Engineer: The target is an HNH endonuclease from Streptomycetaceae: MKSHSKRREAIARGNNAAARLRRAVRKAVRGTCARCLTDYLPSAVDIDHIIPLSRGGEDVDSNVQVLCKLCHKLKTNEDFNRKPLPF

The starting antibody Fv is: VH: EVQLVESGGGVVQPGRSLRLSCAASGFTFSDYAMHWVRQAPGKGLEWVAVITWFLGEKYYADSVKGRFTISRDNSKSTLYLQMNNLRAEDTAVYYCARGLSRRSYRGDSGGSYFDYWGQGTLVTVSS VL: QSVLTQPPSVSAAPGQKVTISCSGSSSNIAFFDVSWYQQLPGTAPKLLIYDNNKRPSGIPDRFSGSKSGTSATLGITGLQTGDEADYYCGTVDPLLAAWVFGGGTKLTVL

The two are predicted to dock like this:
Amino acid sequence: MKSHSKRREAIARGNNAAARLRRAVRKAVRGTCARCLTDYLPSAVDIDHIIPLSRGGEDVDSNVQVLCKLCHKLKTNEDFNRKPLPF
Amino acid sequence: EVQLVESGGGVVQPGRSLRLSCAASGFTFSDYAMHWVRQAPGKGLEWVAVITWFLGEKYYADSVKGRFTISRDNSKSTLYLQMNNLRAEDTAVYYCARGLSRRSYRGDSGGSYFDYWGQGTLVTVSS
Amino acid sequence: QSVLTQPPSVSAAPGQKVTISCSGSSSNIAFFDVSWYQQLPGTAPKLLIYDNNKRPSGIPDRFSGSKSGTSATLGITGLQTGDEADYYCGTVDPLLAAWVFGGGTKLTVL
């Protein structure tokens, strides 16, 4: 019973992970892109689900990352089996 | 004056572990991404790992993933590299390098650089 | 094989000019800023050029950098014997999710 209650709290907390990460980026006035390892202003990044929600990913802390616009485009191509692009 | 001083290198057998330290001074350590870069004897530079100032995120070269752990203690202005399951190809001088500050403005452009380096500490992995 | 390709060595006489190339790809040099490092014999690397073409304080203007397409170039004019060193280019590569260096170029001043 306790494990189900804590699991539900963790799931509910995790179901807002993208929003929490976006808030952390805004608070820090910077976010680090997970692929190019560079800091960007909040307006220059997207919050990405590592496994897309459309592919069964969950909105949990272990499944979100910060990507700059260029790296987000690269990752989107990979997610949908498009031809690999170097950018 | 910015200073980075590595320590903890030595001679170890394959499969053993070592922990490297880098003592930082002369700047606000917690504002910076910090890196490890290594150089095998007579070879070029190889980037190893970074720990960001943003959320303390950690990223590694493929050659060390799962074996090495980068960490930092901001209260001691110290960077660490825990190296487990060492192999002969890990033999190198290990440099501590300072990355970009949280205070640097990058706008929409990407890129970074290492503006200060320590003197390095030698790790030799041999039977 | 390095992700970034540099010539293994270059040489020239004192007073002359050399260039050192760094060939990358559209996943790295084309979209990300390049930095250059000088490593004098027996010493740690030192930042020489950042953001493709900018010099840190204390680096003389006879060192210059440029980038075109997927290649970067370090230029050194007025060569001195003290410039004899190894030179490395570096940038990020988002396909590897890593920082990458060129293989290095040994400059000999004859």
């Amino acid at each position: 019973m306790k494990s189900h209650s804590k699991r539900r709290e963790a799931i509910a907390r995790g179901n807002n992970a993208a929003a929490r990460l976006r808030r952390a980026v805004r608070k820090a006035v910077r976010g680090t892109c997970a692929r190019c390892l560079t800091d960007y202003l909040p307006s220059a990044v997207d919050i990405d689900h590592i496994i897309p929600l459309s592919r069964g990913g969950e909105d949990v802390d272990s499944n979100v990352q910060v990507l700059c616009k260029l790296c987000h485009k690269l990752k989107t191509n990979e997610d949908f089996n498009r031809k690999p692009l170097p950018f | 004056e910015v200073q980075l001083v590595e320590s903890g290198g030595g001679v170890v057998q394959p499969g053993r572990s070592l922990r490297l330290s880098c003592a930082a001074s002369g700047f606000t350590f917690s504002d910076y991404a910090m890196h490890w870069v290594r150089q095998a004897p007579g070879k070029g530079l190889e980037w190893v790992a970074v720990i960001t100032w943003f959320l303390g995120e950690k990223y590694y070269a493929d050659s060390v993933k799962g074996r090495f752990t980068i960490s930092r203690d901001n209260s001691k202005s110290t960077l660490y590299l825990q190296m487990n399951n060492l192999r002969a190809e890990d033999t190198a001088v290990y440099y501590c390098a300072r990355g970009l500050s949280r205070r640097s403005y990058r706008g929409d452009s990407g890129g970074s650089y290492f503006d200060y380096w320590g003197q390095g500490t030698l790790v030799t992995v041999s039977s | 094989q390095s992700v970034l390709t540099q010539p293994p060595s270059v040489s020239a006489a004192p007073g002359q000019k050399v260039t050192i190339s760094c060939s990358g790809s559209s996943s790295n040099i084309a979209f990300f800023d390049v930095s250059w490092y000088q490593q004098l014999p027996g010493t740690a690397p030192k930042l020489l050029i950042y953001d493709n073409n900018k010099r840190p304080s204390g680096i003389p203007d006879r060192f210059s950098g440029s980038k075109s397409g997927t290649s970067a170039t370090l230029g050194i004019t007025g060569l001195q014997t003290g410039d004899e060193a190894d030179y490395y280019c570096g940038t990020v590569d988002p396909l590897l999710a890593a920082w990458v260096f060129g293989g290095g170029t040994k400059l000999t001043v004859l």

Every structure and outcome here is a model's prediction, and none is a laboratory measurement.

Engineer: With binder chains H: and L: numbered sequentially and target residues unprefixed, what is the expected outcome of H:G110P with L:P94L?

Analyst: Probably much weaker binding. Originally H:Gly110 grazes Thr38 and Tyr40, while L:Pro94 rests against Arg35, Cys71 and Leu74. The variant has no reliable placement. Adding one proline and removing another could reshape both CDR3 loops, but neither replacement can be blamed individually.

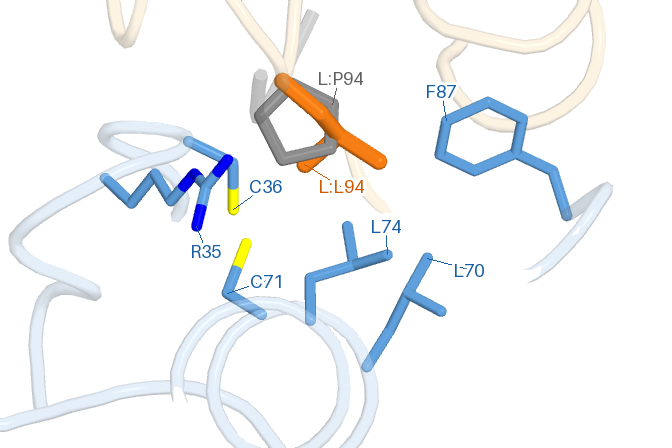
L:P94L near target Arg35, Cys71 and Leu74, with the old side chain gray, the new one orange and target residues blue. These views use one predicted model apiece and draw its polar contacts as dashes; the discussion ignores those that don't recur across predictions.

Engineer: Is L:A97V an improvement or a regression?

Analyst: A predicted improvement, and it becomes the working design. In CDR-L3, alanine only brushes Ala34, Arg35 and Leu37. Valine settles against Arg35, plausibly because its extra carbons reach the nonpolar part of that side chain. Nearby, L:Leu95 gains contact with Pro84.

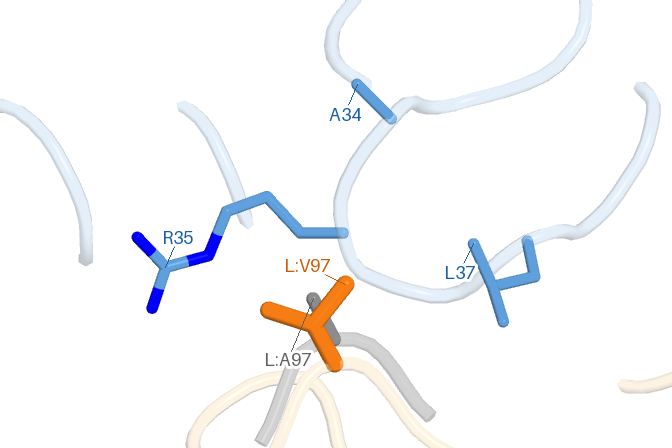
L:A97V beside target Ala34, Arg35 and Leu37.

Engineer: Would H:Y59G with H:G110E be a step backward?

Analyst: Yes, predicted binding worsens sharply, and the model cannot settle on a complex. H:Tyr59 in CDR-H2 covers Ala34 and Leu37, a nonpolar patch that glycine would leave bare. The glutamate near Thr38 and Tyr40 may also contribute.

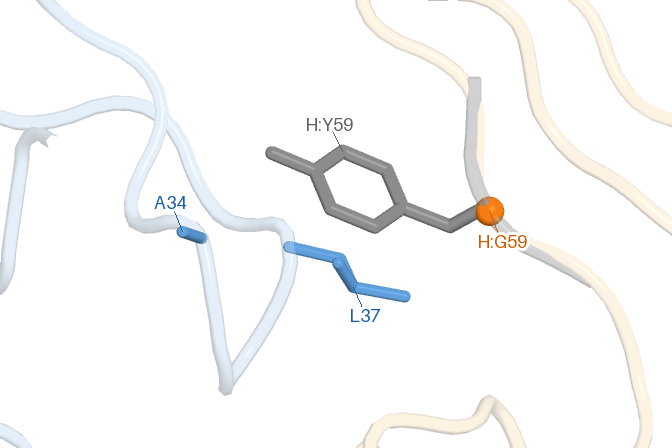
H:Y59G, laid onto the earlier pose, by target Ala34 and Leu37.

Engineer: What should we expect from H:Y59I with H:R102E?

Analyst: Probably greatly diminished binding, again without a trustworthy pose. Isoleucine is hydrophobic, but may lack the ring's reach over Ala34 and Leu37. The charge reversal at H:Arg102, which lightly touches Ala28 and Arg30, clouds that reading.

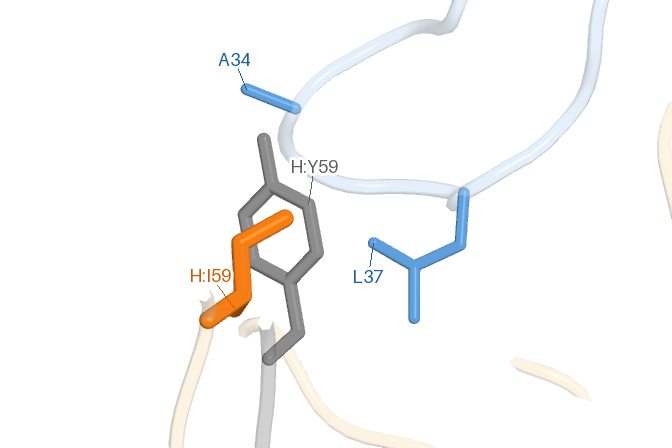
H:Y59I near target Ala34 and Leu37.

Engineer: Does H:L55F improve on the working design or fall behind?

Analyst: It is predicted to fall behind. This CDR-H2 leucine skims Leu21, whereas phenylalanine leans on Ala24 in the same helix. Elsewhere L:Leu95 loses Pro84, so accommodating the ring may cost more than it adds.

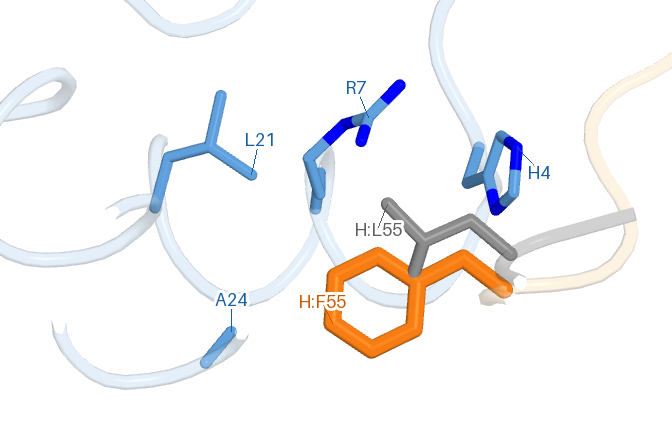
H:L55F near target Leu21 and Ala24.

Engineer: Would H:W53F set the binder back?

Analyst: Yes, modelled binding worsens. The CDR-H2 tryptophan lies against Ala28, Arg30 and Asp39 and hydrogen-bonds to Asp39. Phenylalanine keeps Arg30 and Asp39 but loses Ala28 and, lacking a ring NH, the hydrogen bond. H:Phe54 also loses Thr32, and L:Leu95 loses Pro84. A new backbone hydrogen bond between H:Arg102 and Arg30 apparently cannot compensate.

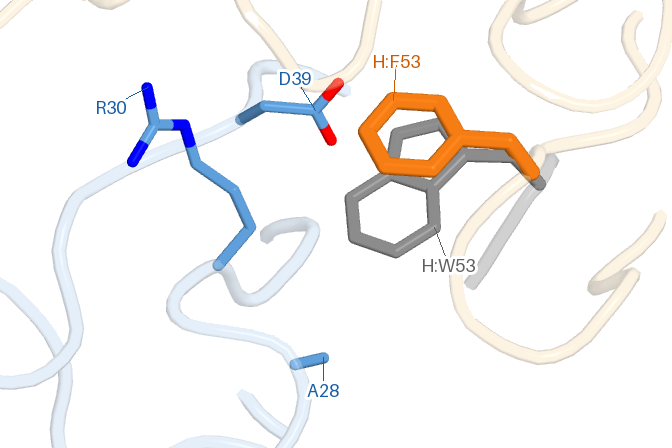
H:W53F among target Ala28, Arg30 and Asp39.

Engineer: What is the likely result of H:W53F together with L:F32K?

Analyst: Probably diminished binding. H:Phe53 gives up the same interactions as before. In CDR-L1, lysine preserves the old ring's contact with Cys36 and adds a hydrogen bond to Tyr40. However, the backbone hydrogen bond between H:Gly111 and Thr38 disappears, as do light-chain contacts with Pro86 and Phe87.

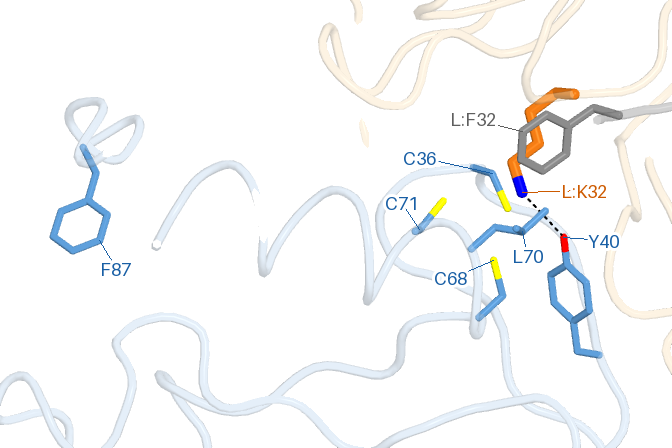
L:F32K near target Cys36, Tyr40 and Leu70.

Engineer: Is H:Y59L with H:R102Q a gain or a loss?

Analyst: A large predicted loss, with no dependable pose. Leucine replaces the ring over Ala34 and Leu37, and glutamine removes a charge near Arg30. Every design lacking H:Tyr59 has fared this way, suggesting that the tyrosine matters, although each carries another replacement.

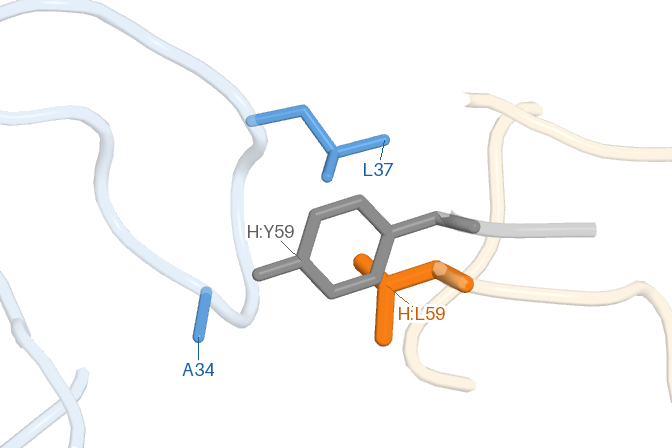
H:Y59L beside target Ala34 and Leu37.

Engineer: Would combining H:W53F, L:F31S and L:A98S be a step backward?

Analyst: Yes, binding is expected to weaken. H:Phe53 again forfeits Ala28 and the Asp39 hydrogen bond. L:Phe31 in CDR-L1 contacts Leu70 and Phe87, whereas serine merely brushes Leu70. Position L:98 stays peripheral, near Arg35. H:Phe54 and H:Arg102 gain interactions with Arg30, but the light chain also releases Leu74, Pro84 and Pro86, and that lost nonpolar contact may outweigh them.

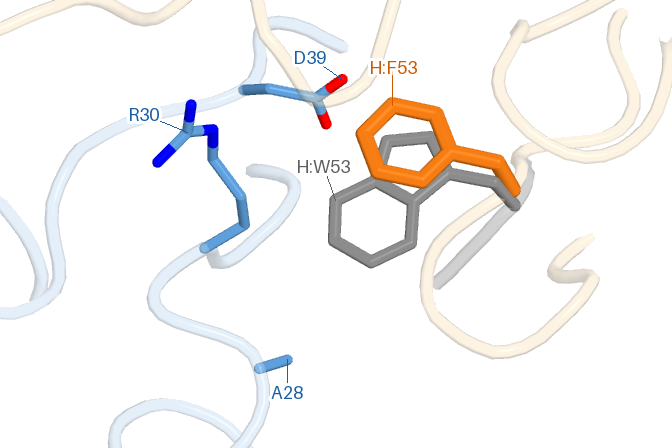
H:W53F near target Ala28, Arg30 and Asp39.

Engineer: What is the expected outcome of H:L55E, H:R106Y and L:L95K?

Analyst: Probably weaker binding, in a different pose. L:Leu95 sits against Leu74 and Pro84, H:Leu55 grazes Leu21, and H:Arg106 skirts the stretch from Thr38 to Leu41. None of the new residues holds a lasting contact. Charges plausibly suit the leucines' nonpolar surroundings poorly, though the effects cannot be separated.

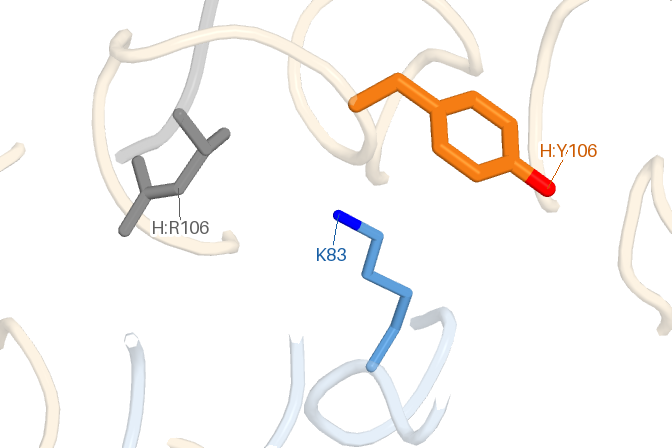
H:R106Y near target Lys83, with the old binder laid onto the new pose.

Engineer: Is H:W53F with H:G56D and H:S112N an improvement or a regression?

Analyst: A large predicted improvement, and all three enter the working design. H:Phe53 retains only Arg30 and Asp39, position H:56 has no stable contact before or after, and H:Asn112 grazes Thr38 where serine grazed Leu37 and Thr38. The gains lie elsewhere in CDR-H3: H:Gly107 and H:Asp108 form hydrogen bonds involving backbone with Arg30, and H:Asp108 pairs backbone to backbone with Leu41. The H:Gly111 bond to Thr38 and the L:Leu95 contact with Pro84 go. Since H:W53F alone is unfavorable, one or both companions probably help, perhaps by repositioning that loop.

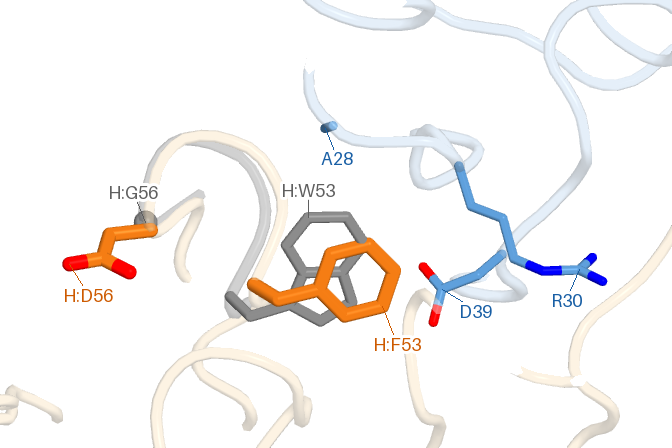
H:W53F and H:G56D, with target Ala28, Arg30 and Asp39.

Engineer: Would H:S101V move the binder backward?

Analyst: Yes, predicted binding drops steeply. Valine presses against Arg30, which this CDR-H3 serine only brushes, and H:Phe53 reaches Ala28. But the new hydrogen bonds from H:Gly107 and H:Asp108 all vanish. The branched side chain may disturb the loop shape that supports them.

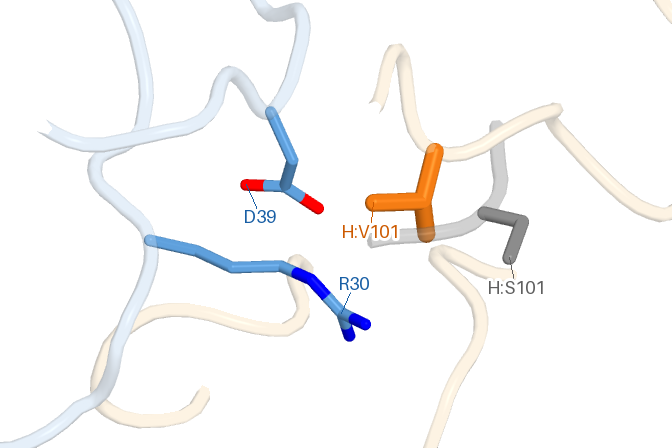
H:S101V near target Arg30 and Asp39, with the old binder laid onto the new pose.

Engineer: What do you expect from H:L100Y with L:F31S?

Analyst: Probably improved binding, so both join the working design. The contacts do not readily explain it. H:Leu100 in CDR-H3 lies against Thr38 and Asp39, while tyrosine has no persistent contact, and L:Ser31 loosens the hold on Leu70. H:Asp31 gains a backbone hydrogen bond with Arg30, while H:Ser104 and H:Gly107 lose theirs, and H:Phe53 trades Asp39 for Ala28. Neither replacement is tested alone.

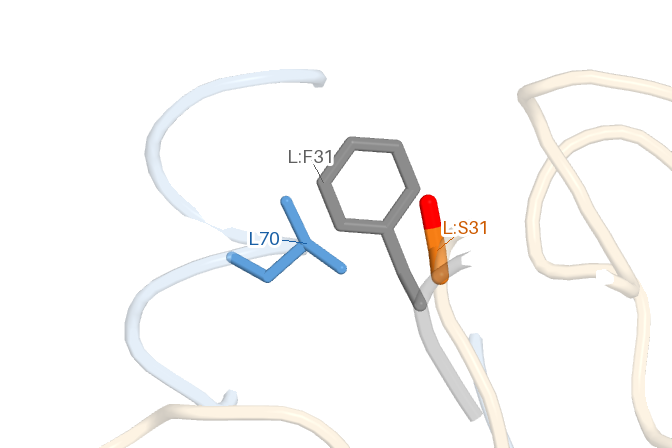
L:F31S beside target Leu70.

Engineer: Is H:S101Y better or worse than the working design?

Analyst: Worse, by prediction. H:Ser101 now nestles against Asp39, but tyrosine there makes no consistent contact. H:Phe53 and H:Tyr100 pick up Asp39, while H:Phe53 loses Ala28 and H:Asp31 loses its bond with Arg30. Together with the valine result, this suggests the position needs a small side chain.

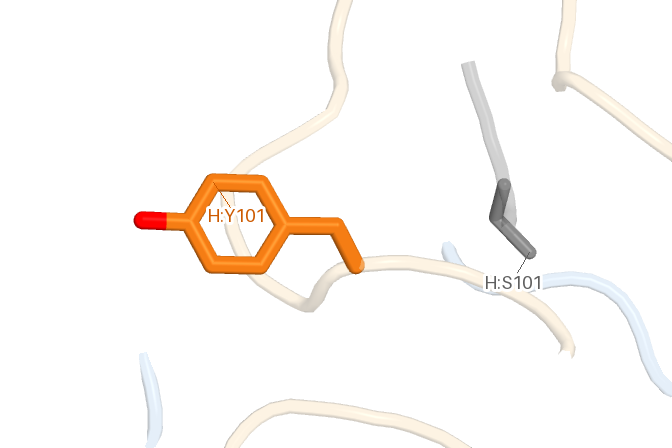
H:S101Y, with the old binder laid onto the new pose and no target residue close enough to draw.

Engineer: Would H:F53M, H:R103K and L:D93P be a step backward?

Analyst: Yes, a large one in the predictions, leaving the placement unresolved. Methionine removes the flat ring against Ala28 and Arg30. Lysine keeps the charge of H:Arg103 but lacks its broad guanidinium group, in a position contacting Arg30 and Leu41. Proline could constrain CDR-L3 where L:Asp93 brushes Arg35. Any of these might be responsible.

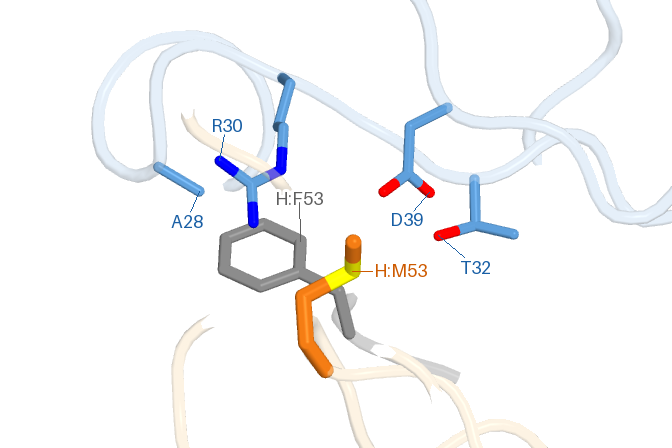
H:F53M, laid onto the earlier pose, near target Ala28, Arg30 and Asp39.

Engineer: What is the expected outcome of H:F54W with L:F32Q?

Analyst: Probably far weaker binding, with no credible pose. H:Phe54 in CDR-H2 fits among Leu21, Ala24, Val25, Ala28, Gly31, Thr32 and Val66, where tryptophan may be too bulky. Glutamine meanwhile removes the ring covering Cys36 and Leu70. Their separate effects are unknown.

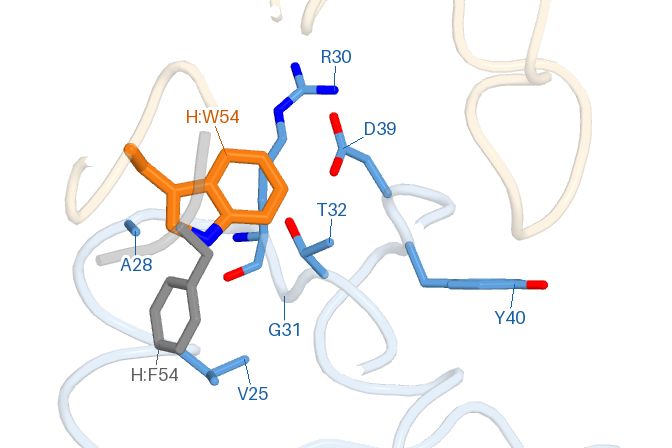
H:F54W near target Val25, Ala28, Gly31 and Thr32.

Engineer: Which design comes out best overall?

Analyst: The one carrying H:W53F, H:G56D, H:L100Y, H:S112N, L:F31S and L:A97V. It has a confidently modelled interface and is predicted to bind far better than the start: VH: EVQLVESGGGVVQPGRSLRLSCAASGFTFSDYAMHWVRQAPGKGLEWVAVITFFLDEKYYADSVKGRFTISRDNSKSTLYLQMNNLRAEDTAVYYCARGYSRRSYRGDSGGNYFDYWGQGTLVTVSS VL: QSVLTQPPSVSAAPGQKVTISCSGSSSNIASFDVSWYQQLPGTAPKLLIYDNNKRPSGIPDRFSGSKSGTSATLGITGLQTGDEADYYCGTVDPLLVAWVFGGGTKLTVL

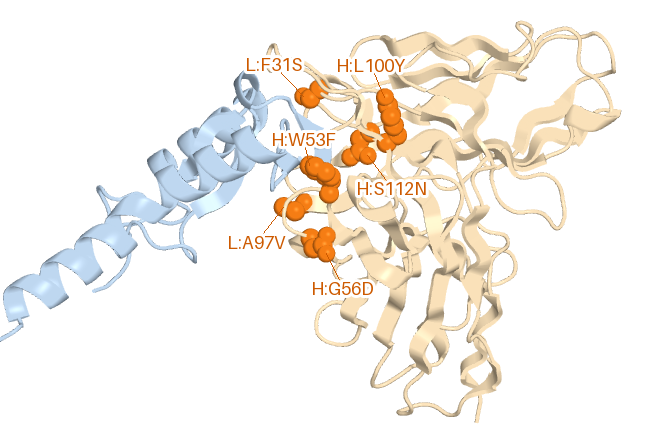
The final complex, with the target pale blue, the binder pale orange and side chains differing from the start as orange spheres.

Engineer: What does this target want from a binder?

Analyst: The predictions favor nonpolar side chains of well-matched size. H:Phe54 fills the site between the Leu21–Ala28 helix and Val66, while H:Tyr59 and framework H:Trp47 cover Leu37. On the light chain, L:Phe32, L:Val92 and L:Pro94 gather around Cys36, reaching Leu70, Cys71 and Leu74. L:Val97 against Arg35 is the one gain traced to a single replacement.

Around Arg30, Thr38 and Asp39, they favor an aromatic ring at H:53, a small serine at H:101 and polar partners: H:Asp31 hydrogen-bonds with Arg30, and H:Asn112 with Thr38. Phenylalanine at H:53 succeeds only alongside H:Asp56 and H:Asn112, so those are best kept together.

They disfavor enlarging H:Ser101 or H:Leu55. On evidence from combined replacements only, they also disfavor losing the rings at H:59 and L:32, enlarging H:Phe54, replacing H:Gly110 or L:Pro94, and putting charges at H:55 and L:95. An added local contact is worth little if it costs interactions elsewhere.